Side-chain replacements in a minibinder against DicA

The target is the transcriptional repressor DicA from Eubacteriales.

Target sequence: MAIFDYDQIGKRIKKRRTELGYSQLDLYKLTGITNFYISKIENGHVDLTFKTLEKLCVALDVDFVYILTGKTLDVGLIDSLAEIQEYYLKSERNRRIIEKHLELIKMLIEEDEA

Starting binder sequence: SNSFLFNAAYYSGKNFREGVIEVLLLQFPEEEIKQLYQNAKKQVEEKEAKVKKLKEEGGDEKEIKELEERIKDLKEDMEIYQAVIKAHQELRAQ

Predicted structure:
Amino acid sequence: MAIFDYDQIGKRIKKRRTELGYSQLDLYKLTGITNFYISKIENGHVDLTFKTLEKLCVALDVDFVYILTGKTLDVGLIDSLAEIQEYYLKSERNRRIIEKHLELIKMLIEEDEA
Amino acid sequence: SNSFLFNAAYYSGKNFREGVIEVLLLQFPEEEIKQLYQNAKKQVEEKEAKVKKLKEEGGDEKEIKELEERIKDLKEDMEIYQAVIKAHQELRAQ
Repeated sequence: MAIFDYDQIGKRIKKRRTELGYSQLDLYKLTGITNFYISKIENGHVDLTFKTLEKLCVALDVDFVYILTGKTLDVGLIDSLAEIQEYYLKSERNRRIIEKHLELIKMLIEEDEA
Repeated sequence: SNSFLFNAAYYSGKNFREGVIEVLLLQFPEEEIKQLYQNAKKQVEEKEAKVKKLKEEGGDEKEIKELEERIKDLKEDMEIYQAVIKAHQELRAQ
């Protein structure tokens, strides 16, 4: 069983490249990754290293979490959660406060959607 | 689980290695990360053997360079996987 879904990773890379109007040759010029290797990546035929992933994400101006997982993250929420994690790591009391409120928020959201 | 949201915010383009470590920690159990490590190690061994054979046979210098670059990148991936395994173990010990 493949742990990374390289077929879906390749599809997301190709989708982003075509959204930007880039050819595989344009990506080669930006990254140094040959258009032959880019083609194999996009079709899911090779595993890619994290260095290659970094180069592609920089060139395509795309979040590597999206490329790896298909998940799109809200930047404002991400910034807010980073601040909460600082408090979370500071003390056990903060951890308990944060966990209790997150649990309550989840229960209230689930109740409204039921 | 509780650190994954922070890490998603943090690795967006600024500290790629740390971001990858944290996505892997949140998304994959230790057992899968160990398998990724072994797969990368196997690829390194295969490519190192191919490089040795090409050098002995006077093979294409371009191909040798490309393989050596891939080996370097795979070894860096192995370091990432080891960091994730250690992080899993540290969280379990708490």

Every structure and effect described here comes from computational prediction, not measurement.

The first variant carries F6L, L24I, Q27N and F28L. In the starting binder, Leu24 rests on target Phe4 and Phe50, Phe28 covers target Ile3 and Phe4, Gln27 hydrogen-bonds to target Lys71, and Phe6 has no regular partner. The variant is predicted to bind far less tightly than this parent. The binder moves, Ile24 only grazes the target, Leu28 keeps Ile3 alone, and the hydrogen bond disappears. Poorer coverage of the target's aromatic rings is a likely cause.

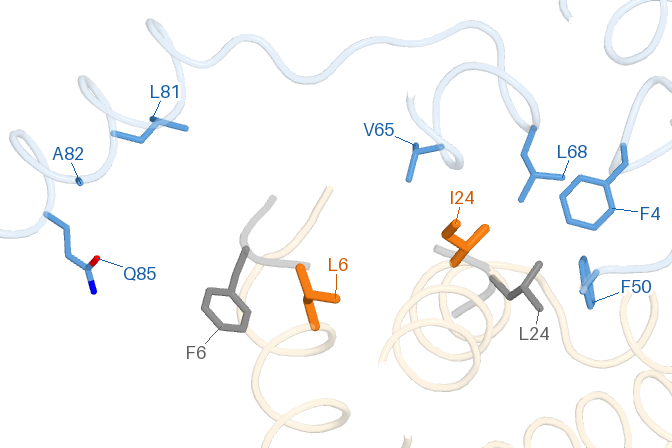
L24I and F6L with target Phe4, Phe50, Val65 and Leu68, showing old side chains in gray, new ones in orange and target residues in blue. The close-ups each come from a single predicted structure, whose polar contacts are dashed; a bond that most other predictions lack is treated as absent in the text.

Next come S12G, L24D and E32K. Ser12 is free of the target, Leu24 meets target Phe4 and Phe50, and Glu32 in helix 2 lies against target Ile3. The model expects a large loss in affinity and finds no reliable placement for the binder. Burying aspartate against aromatic rings would be costly, and glycine may also weaken helix 1.

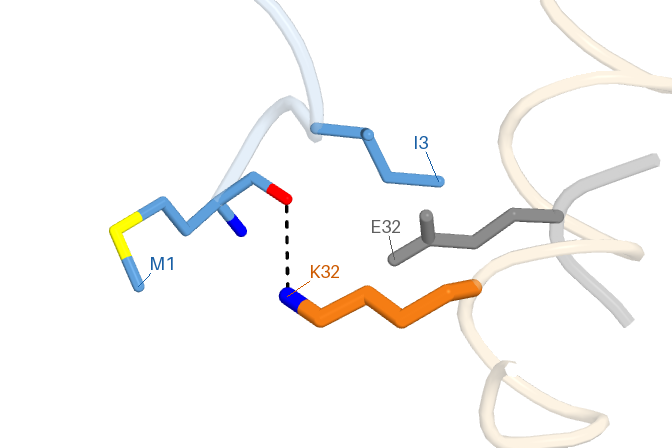
E32K beside target Met1 and Ile3.

Another variant combines L5F, K47N, R70Y and A87L. Of the old residues, only Arg70 in helix 3 reaches the target, brushing Tyr37. Predicted affinity rises, and this variant becomes the parent. In an adjusted pose, Phe5 meets target Val62, while Tyr70 lies against target Val46 and Thr49 and hydrogen-bonds to the backbone of target Asp47. Tyrosine plausibly suits this loop because it offers both a broad ring and a polar tip, though no replacement is tested alone.

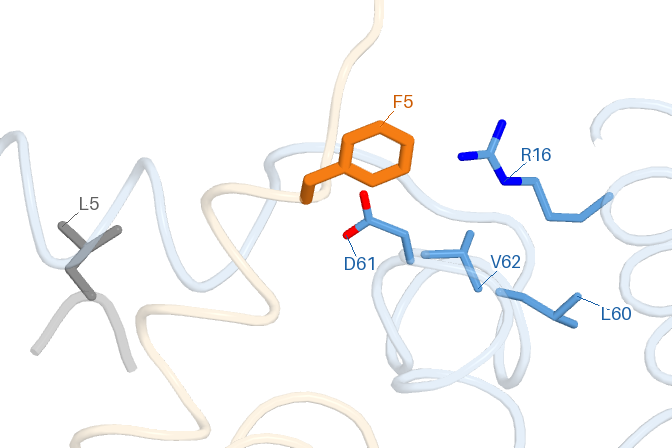
L5F near target Leu60, Asp61 and Val62.

A8L, E32L and Y70Q alter that tyrosine, along with Ala8, which skims target Asp63, and Glu32, which contacts target Ile3. The complex is expected to form less readily. Leu32 keeps Ile3 and Leu8 grazes target Leu73, but Gln70 trades the loop contacts for a faint one with target Tyr37 as the binder moves. This supports a role for the tyrosine.

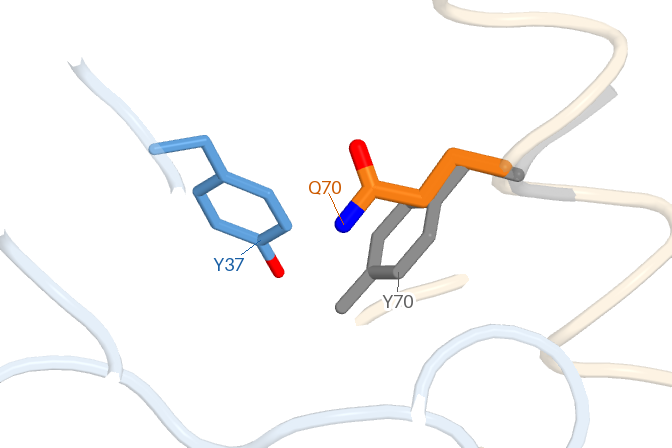
Y70Q beside target Tyr37.

In the variant with Y11R, Q27I, D73S and D77P, Tyr11 starts out grazing target Val75 and Gln27 bonded to target Lys71. Asp73 sits against target Thr49 and Lys51, and Asp77 touches target Thr49 and Phe50 while hydrogen-bonding to the Phe50 backbone. The predicted verdict is severe impairment, with no dependable model of the complex. Proline cannot make that side-chain hydrogen bond and probably distorts helix 3.

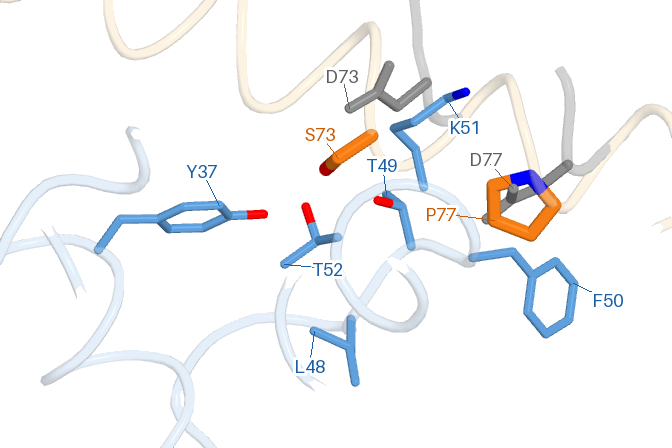
D77P and D73S with target Thr49, Phe50 and Lys51.

Y70A, D73S and D77N all fall on the face of helix 3 that follows the target from Val46 to Lys51. By the model's reckoning, this variant is a much weaker binder. Asn77 preserves the aspartate's contacts, hydrogen bond included, but Ala70 reaches nothing, Ser73 keeps only target Thr49, and binder Leu74 loses that threonine. The smaller side chains probably leave the loop underfilled, and the lost charges may also matter.

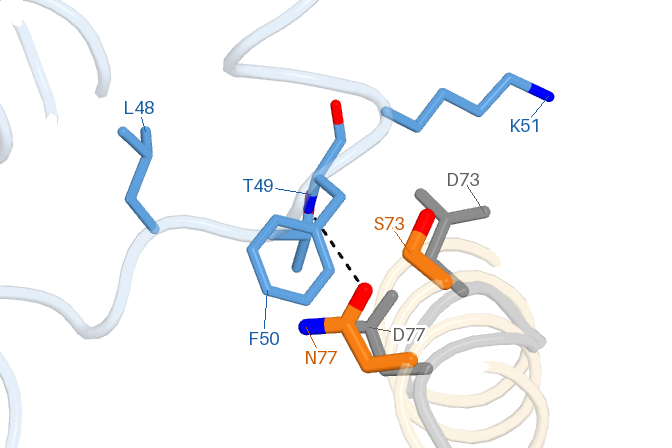
D77N and D73S with target Leu48, Thr49, Phe50 and Lys51.

The next replacements are Q43L, K62A and D73N. Gln43 lightly touches target Asp47, Lys62 has no partner, and Asp73 contacts target Thr49 and Lys51. The variant is predicted to bind about as tightly as the parent, which is retained. Leu43 sits more fully against Asp47, and Asn73 keeps both of the aspartate's partners, suggesting that position 73 does not need a charge.

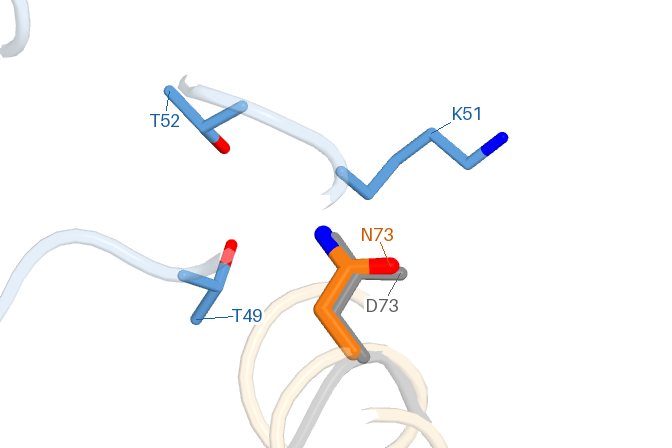
D73N with target Thr49, Lys51 and Thr52.

F4M, F5H and E66S replace binder Phe4, which is unengaged, Phe5, which meets target Val62, and Glu66, which skims target Thr34 and Phe36. Computed affinity is roughly on a par with the parent's, and the parent stays. With some repositioning, Met4 brushes target Val62 and Asp63, while His5 and Ser66 lose touch. The Phe5 contact thus looks dispensable.

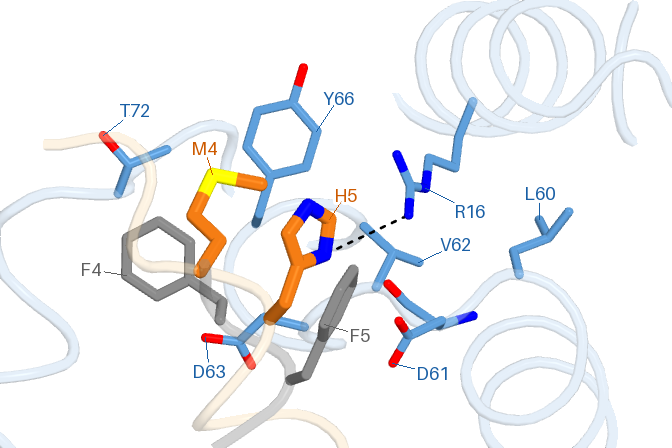
F5H and F4M near target Val62, Asp63 and Tyr66.

With N7Q, E22R, I80L and Y81M, two residues without partners change alongside Ile80 and Tyr81, which both press on target Phe50. Predicted affinity falls sharply. The binder moves and gains salt bridges, from Arg22 to target Glu86 and from Asp73 and Glu76 to target Lys51. Met81 still meets Phe50, but Leu80 hardly does, and binder Phe16 loses target Leu53 and Phe64. The ion pairs apparently cannot make up for looser hydrophobic packing.

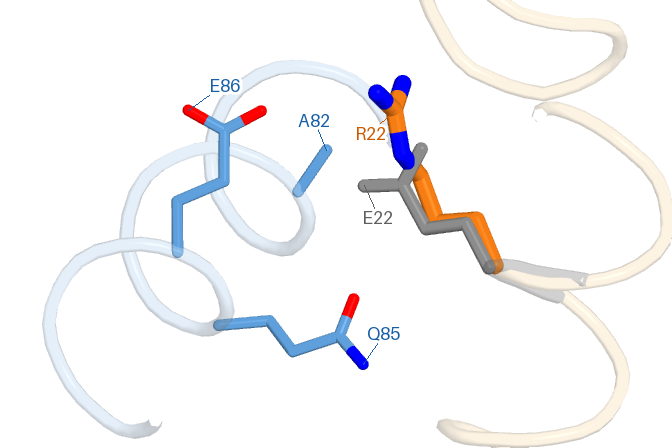
E22R near target Ala82, Gln85 and Glu86.

E22L, V23F and D73N follow. In helix 1, Glu22 has no regular partner and Val23 touches target Phe64, while Asp73 in helix 3 meets target Thr49 and Lys51. The complex is expected to form more readily, and this variant becomes the parent. As the binder resettles, Leu22 reaches target His101 and Ile105, and Phe23 spreads across target Phe64, Val65, Leu68 and Thr69. Asn73 keeps the old contacts and earlier appeared in a neutral variant, so the wider nonpolar surface on helix 1 is the likelier explanation.

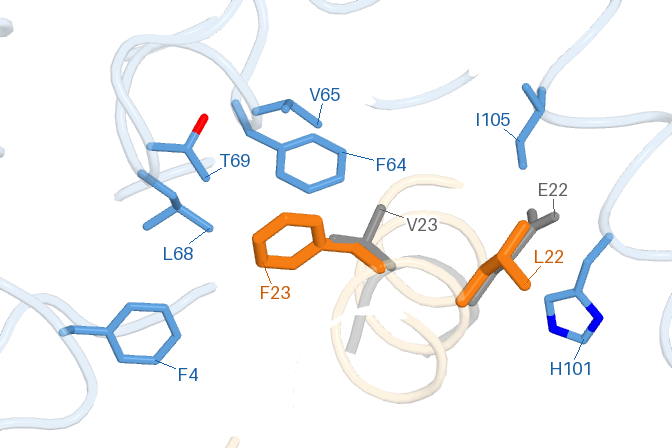
V23F and E22L with target Phe64, Val65, Leu68, Thr69, His101 and Ile105.

The new parent receives F5Y, L36I and L67Y. Here Phe5 and Leu67 are clear of the target, and Leu36 covers target Ile3 and Phe4. The prediction is impaired binding. In a displaced pose Tyr5 finds target Leu102, but Ile36 loses Phe4, and binder Glu32 and Gln35 lose Ile3. Isoleucine branches closer to the backbone than leucine and may fit the target's N-terminal segment less well.

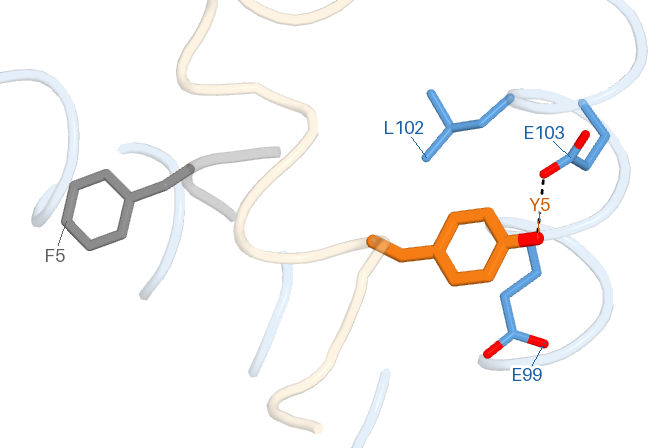
F5Y near target Glu99, Leu102 and Glu103.

F23I, E66D, L67F and E69Q affect the ring that spans target Phe64 to Thr69, the hydrogen bond from Glu66 to target Thr34, and two residues without partners. The model rates this variant a weaker binder. Ile23 reaches only target Phe64 and Val65, Asp66 merely brushes Thr34, and binder Tyr70 slips off target Val46. Reduced reach at positions 23 and 66 could account for the decline.

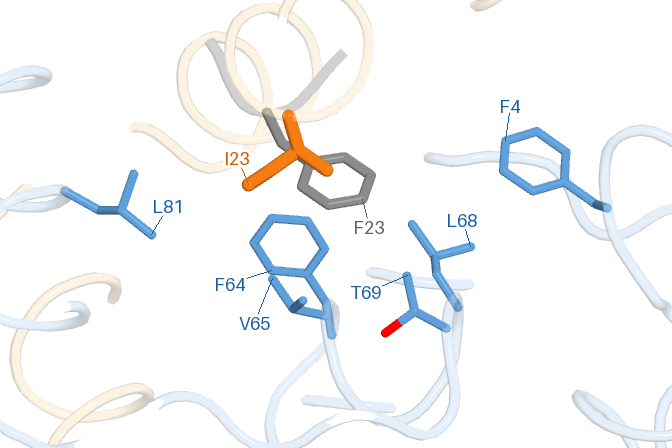
F23I with target Phe64, Val65, Leu68 and Thr69.

Consider F5V, Y11E, F16Y and D77E. Phe5 and Tyr11 are unengaged, Phe16 nestles among target Phe50, Leu53, Glu54 and Phe64, and Asp77 holds the target Phe50 backbone. The variant is predicted to bind far less tightly, and its position on the target is uncertain. Even conservative replacements can be disruptive: Tyr16 may force a hydroxyl into a largely nonpolar site, and Glu77 may be too long for the hydrogen bond.

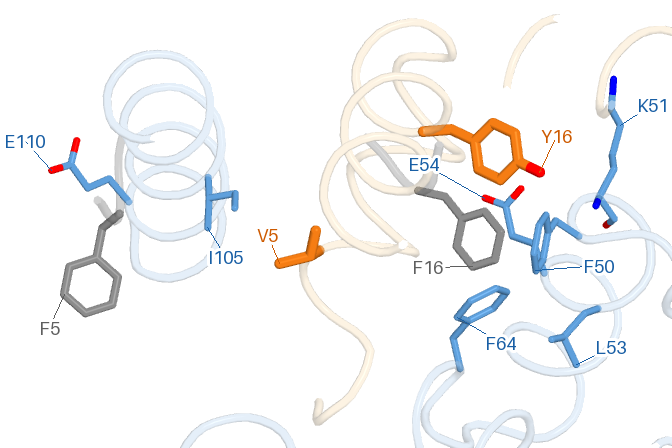
F16Y and F5V with target Phe50, Leu53, Glu54 and Phe64.

N15V, V20M and E90L replace Asn15, which has no partner, Val20, which sits against target Phe50 and Phe64, and Glu90, which grazes target Arg93. A large loss in affinity is expected. The binder moves, and Met20 leaves both rings for a glancing contact with target Val65, although binder Glu69 gains a salt bridge to target Lys55. Methionine may be too long for the space valine fills.

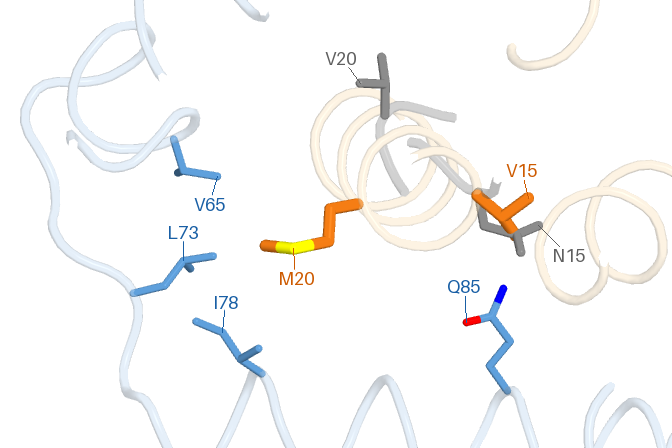
V20M and N15V with target Val65, Leu73, Ile78 and Gln85.

Another variant has F4R, F28I and Q94H. Binder Phe4 is free, Phe28 in the loop after helix 1 covers target Ile3 and Phe4, and Gln94 skims target Arg93. Modelled affinity drops steeply. The binder adopts a different pose, with Ile28 touching only target Phe4 and His94 grazing target Lys90. Like leucine earlier, isoleucine seems unable to cover both of the ring's partners.

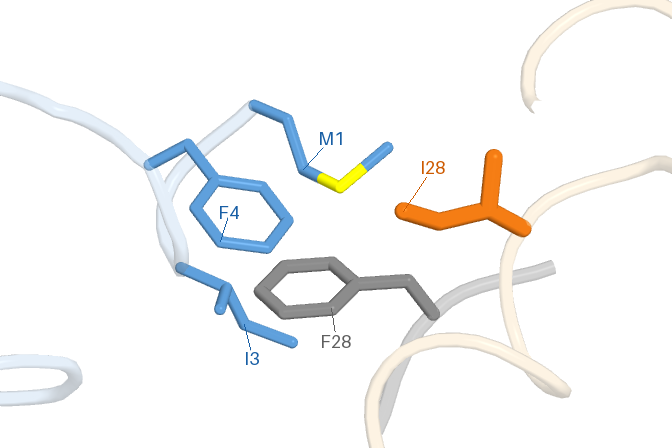
F28I with target Met1, Ile3 and Phe4.

N7V, G19F, I21S and D77M come next. Asn7 and Ile21 lack partners, Gly19 lies just within reach of target Phe64, and Asp77 bonds to the target Phe50 backbone. The complex is predicted to form much less readily, and no trustworthy arrangement emerges. Methionine is a poor substitute as a hydrogen-bond acceptor, and a ring at position 19 may crowd the interface.

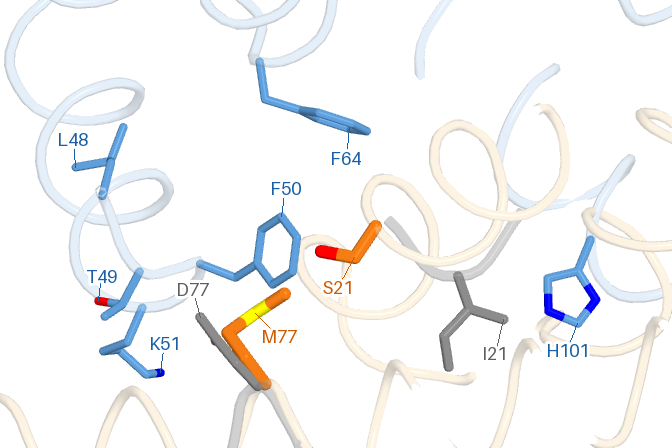
D77M and I21S with target Thr49, Phe50, Phe64 and His101.

V20A, L24M and Q27E all lie in helix 1, where Val20 meets target Phe50 and Phe64, Leu24 meets Phe50, and Gln27 brushes target Ser80. The computed verdict is impairment. Met24 adds target Phe4 and binder Glu69 pairs with target Lys55, but Ala20 loses Phe64 and Glu27 disengages. As the binder moves, its Tyr70 gives up target Val46 and the Asp47 hydrogen bond. Together with the methionine variant, this suggests that position 20 needs a closely matched size.

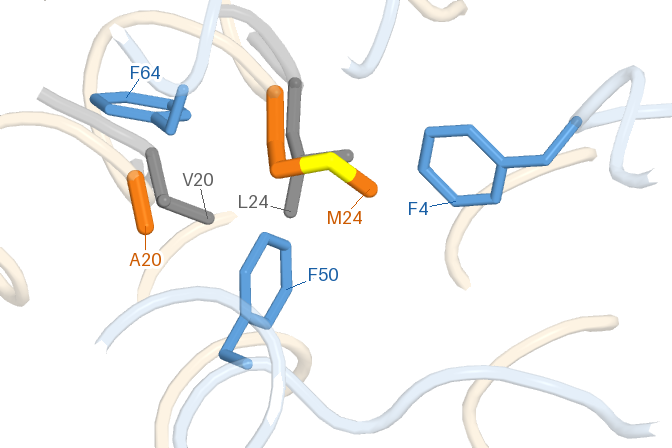
V20A and L24M with target Phe4, Phe50 and Phe64.

F4L, G13D, L67M and E76D change three unengaged residues and Glu76, which skims target Lys51. By the model's reckoning, the variant binds about as well as the parent, which is kept. Leu4 grazes target Asp63 and Thr72, and Asp76 loses touch. A shift brings binder Glu69, Tyr70 and Leu91 to target Lys55, Tyr37 and Glu99, respectively, and the contacts alone do not explain why this yields no gain.

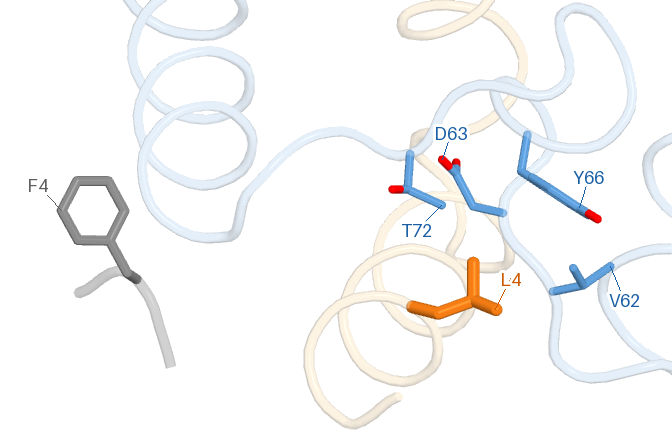
F4L near target Val62, Asp63, Tyr66 and Thr72.

The best design overall carries L5F, E22L, V23F, K47N, R70Y, D73N and A87L. It is predicted to bind more tightly than the starting binder, through a confidently modelled interface.

Final binder sequence: SNSFFFNAAYYSGKNFREGVILFLLLQFPEEEIKQLYQNAKKQVEENEAKVKKLKEEGGDEKEIKELEEYIKNLKEDMEIYQAVIKLHQELRAQ

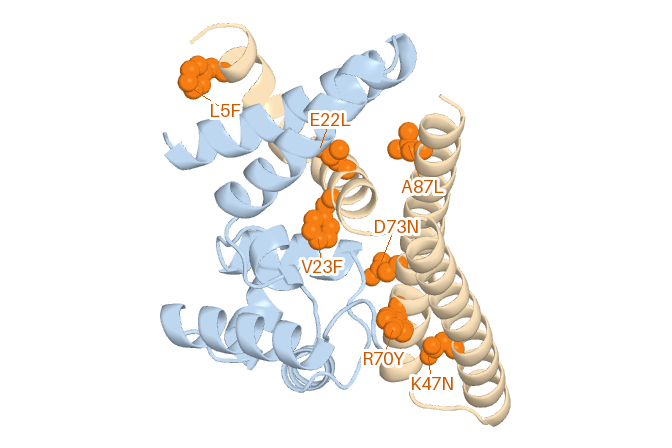
The final complex, with the target in pale blue, the binder in pale orange and side chains that differ from the start as orange spheres.

The predictions favor close nonpolar packing around target Phe50 and Phe64, supplied by binder Phe16, a compact Val20, Leu24, Ile80 and Tyr81. They favor extending that surface with an aromatic ring at position 23, toward target Val65, Leu68 and Thr69, and leucine at 22, toward target His101 and Ile105. Target Ile3 and Phe4 appear best covered by binder Phe28 and Leu36.

Along the target loop from Val46 to Thr49 and the adjoining Phe50 backbone, the model prefers side chains that combine packing with hydrogen bonding: tyrosine at binder position 70 and aspartate at 77. Between them, Leu74 rests on target Thr49, and position 73 accepts aspartate or asparagine.

The predictions argue against shrinking positions 23, 28 or 70, resizing 20, replacing Asp77, adding polar groups at 16 or 24, and trading hydrophobic fit for salt bridges. Because every variant changes several residues together, these single-position preferences remain inferences.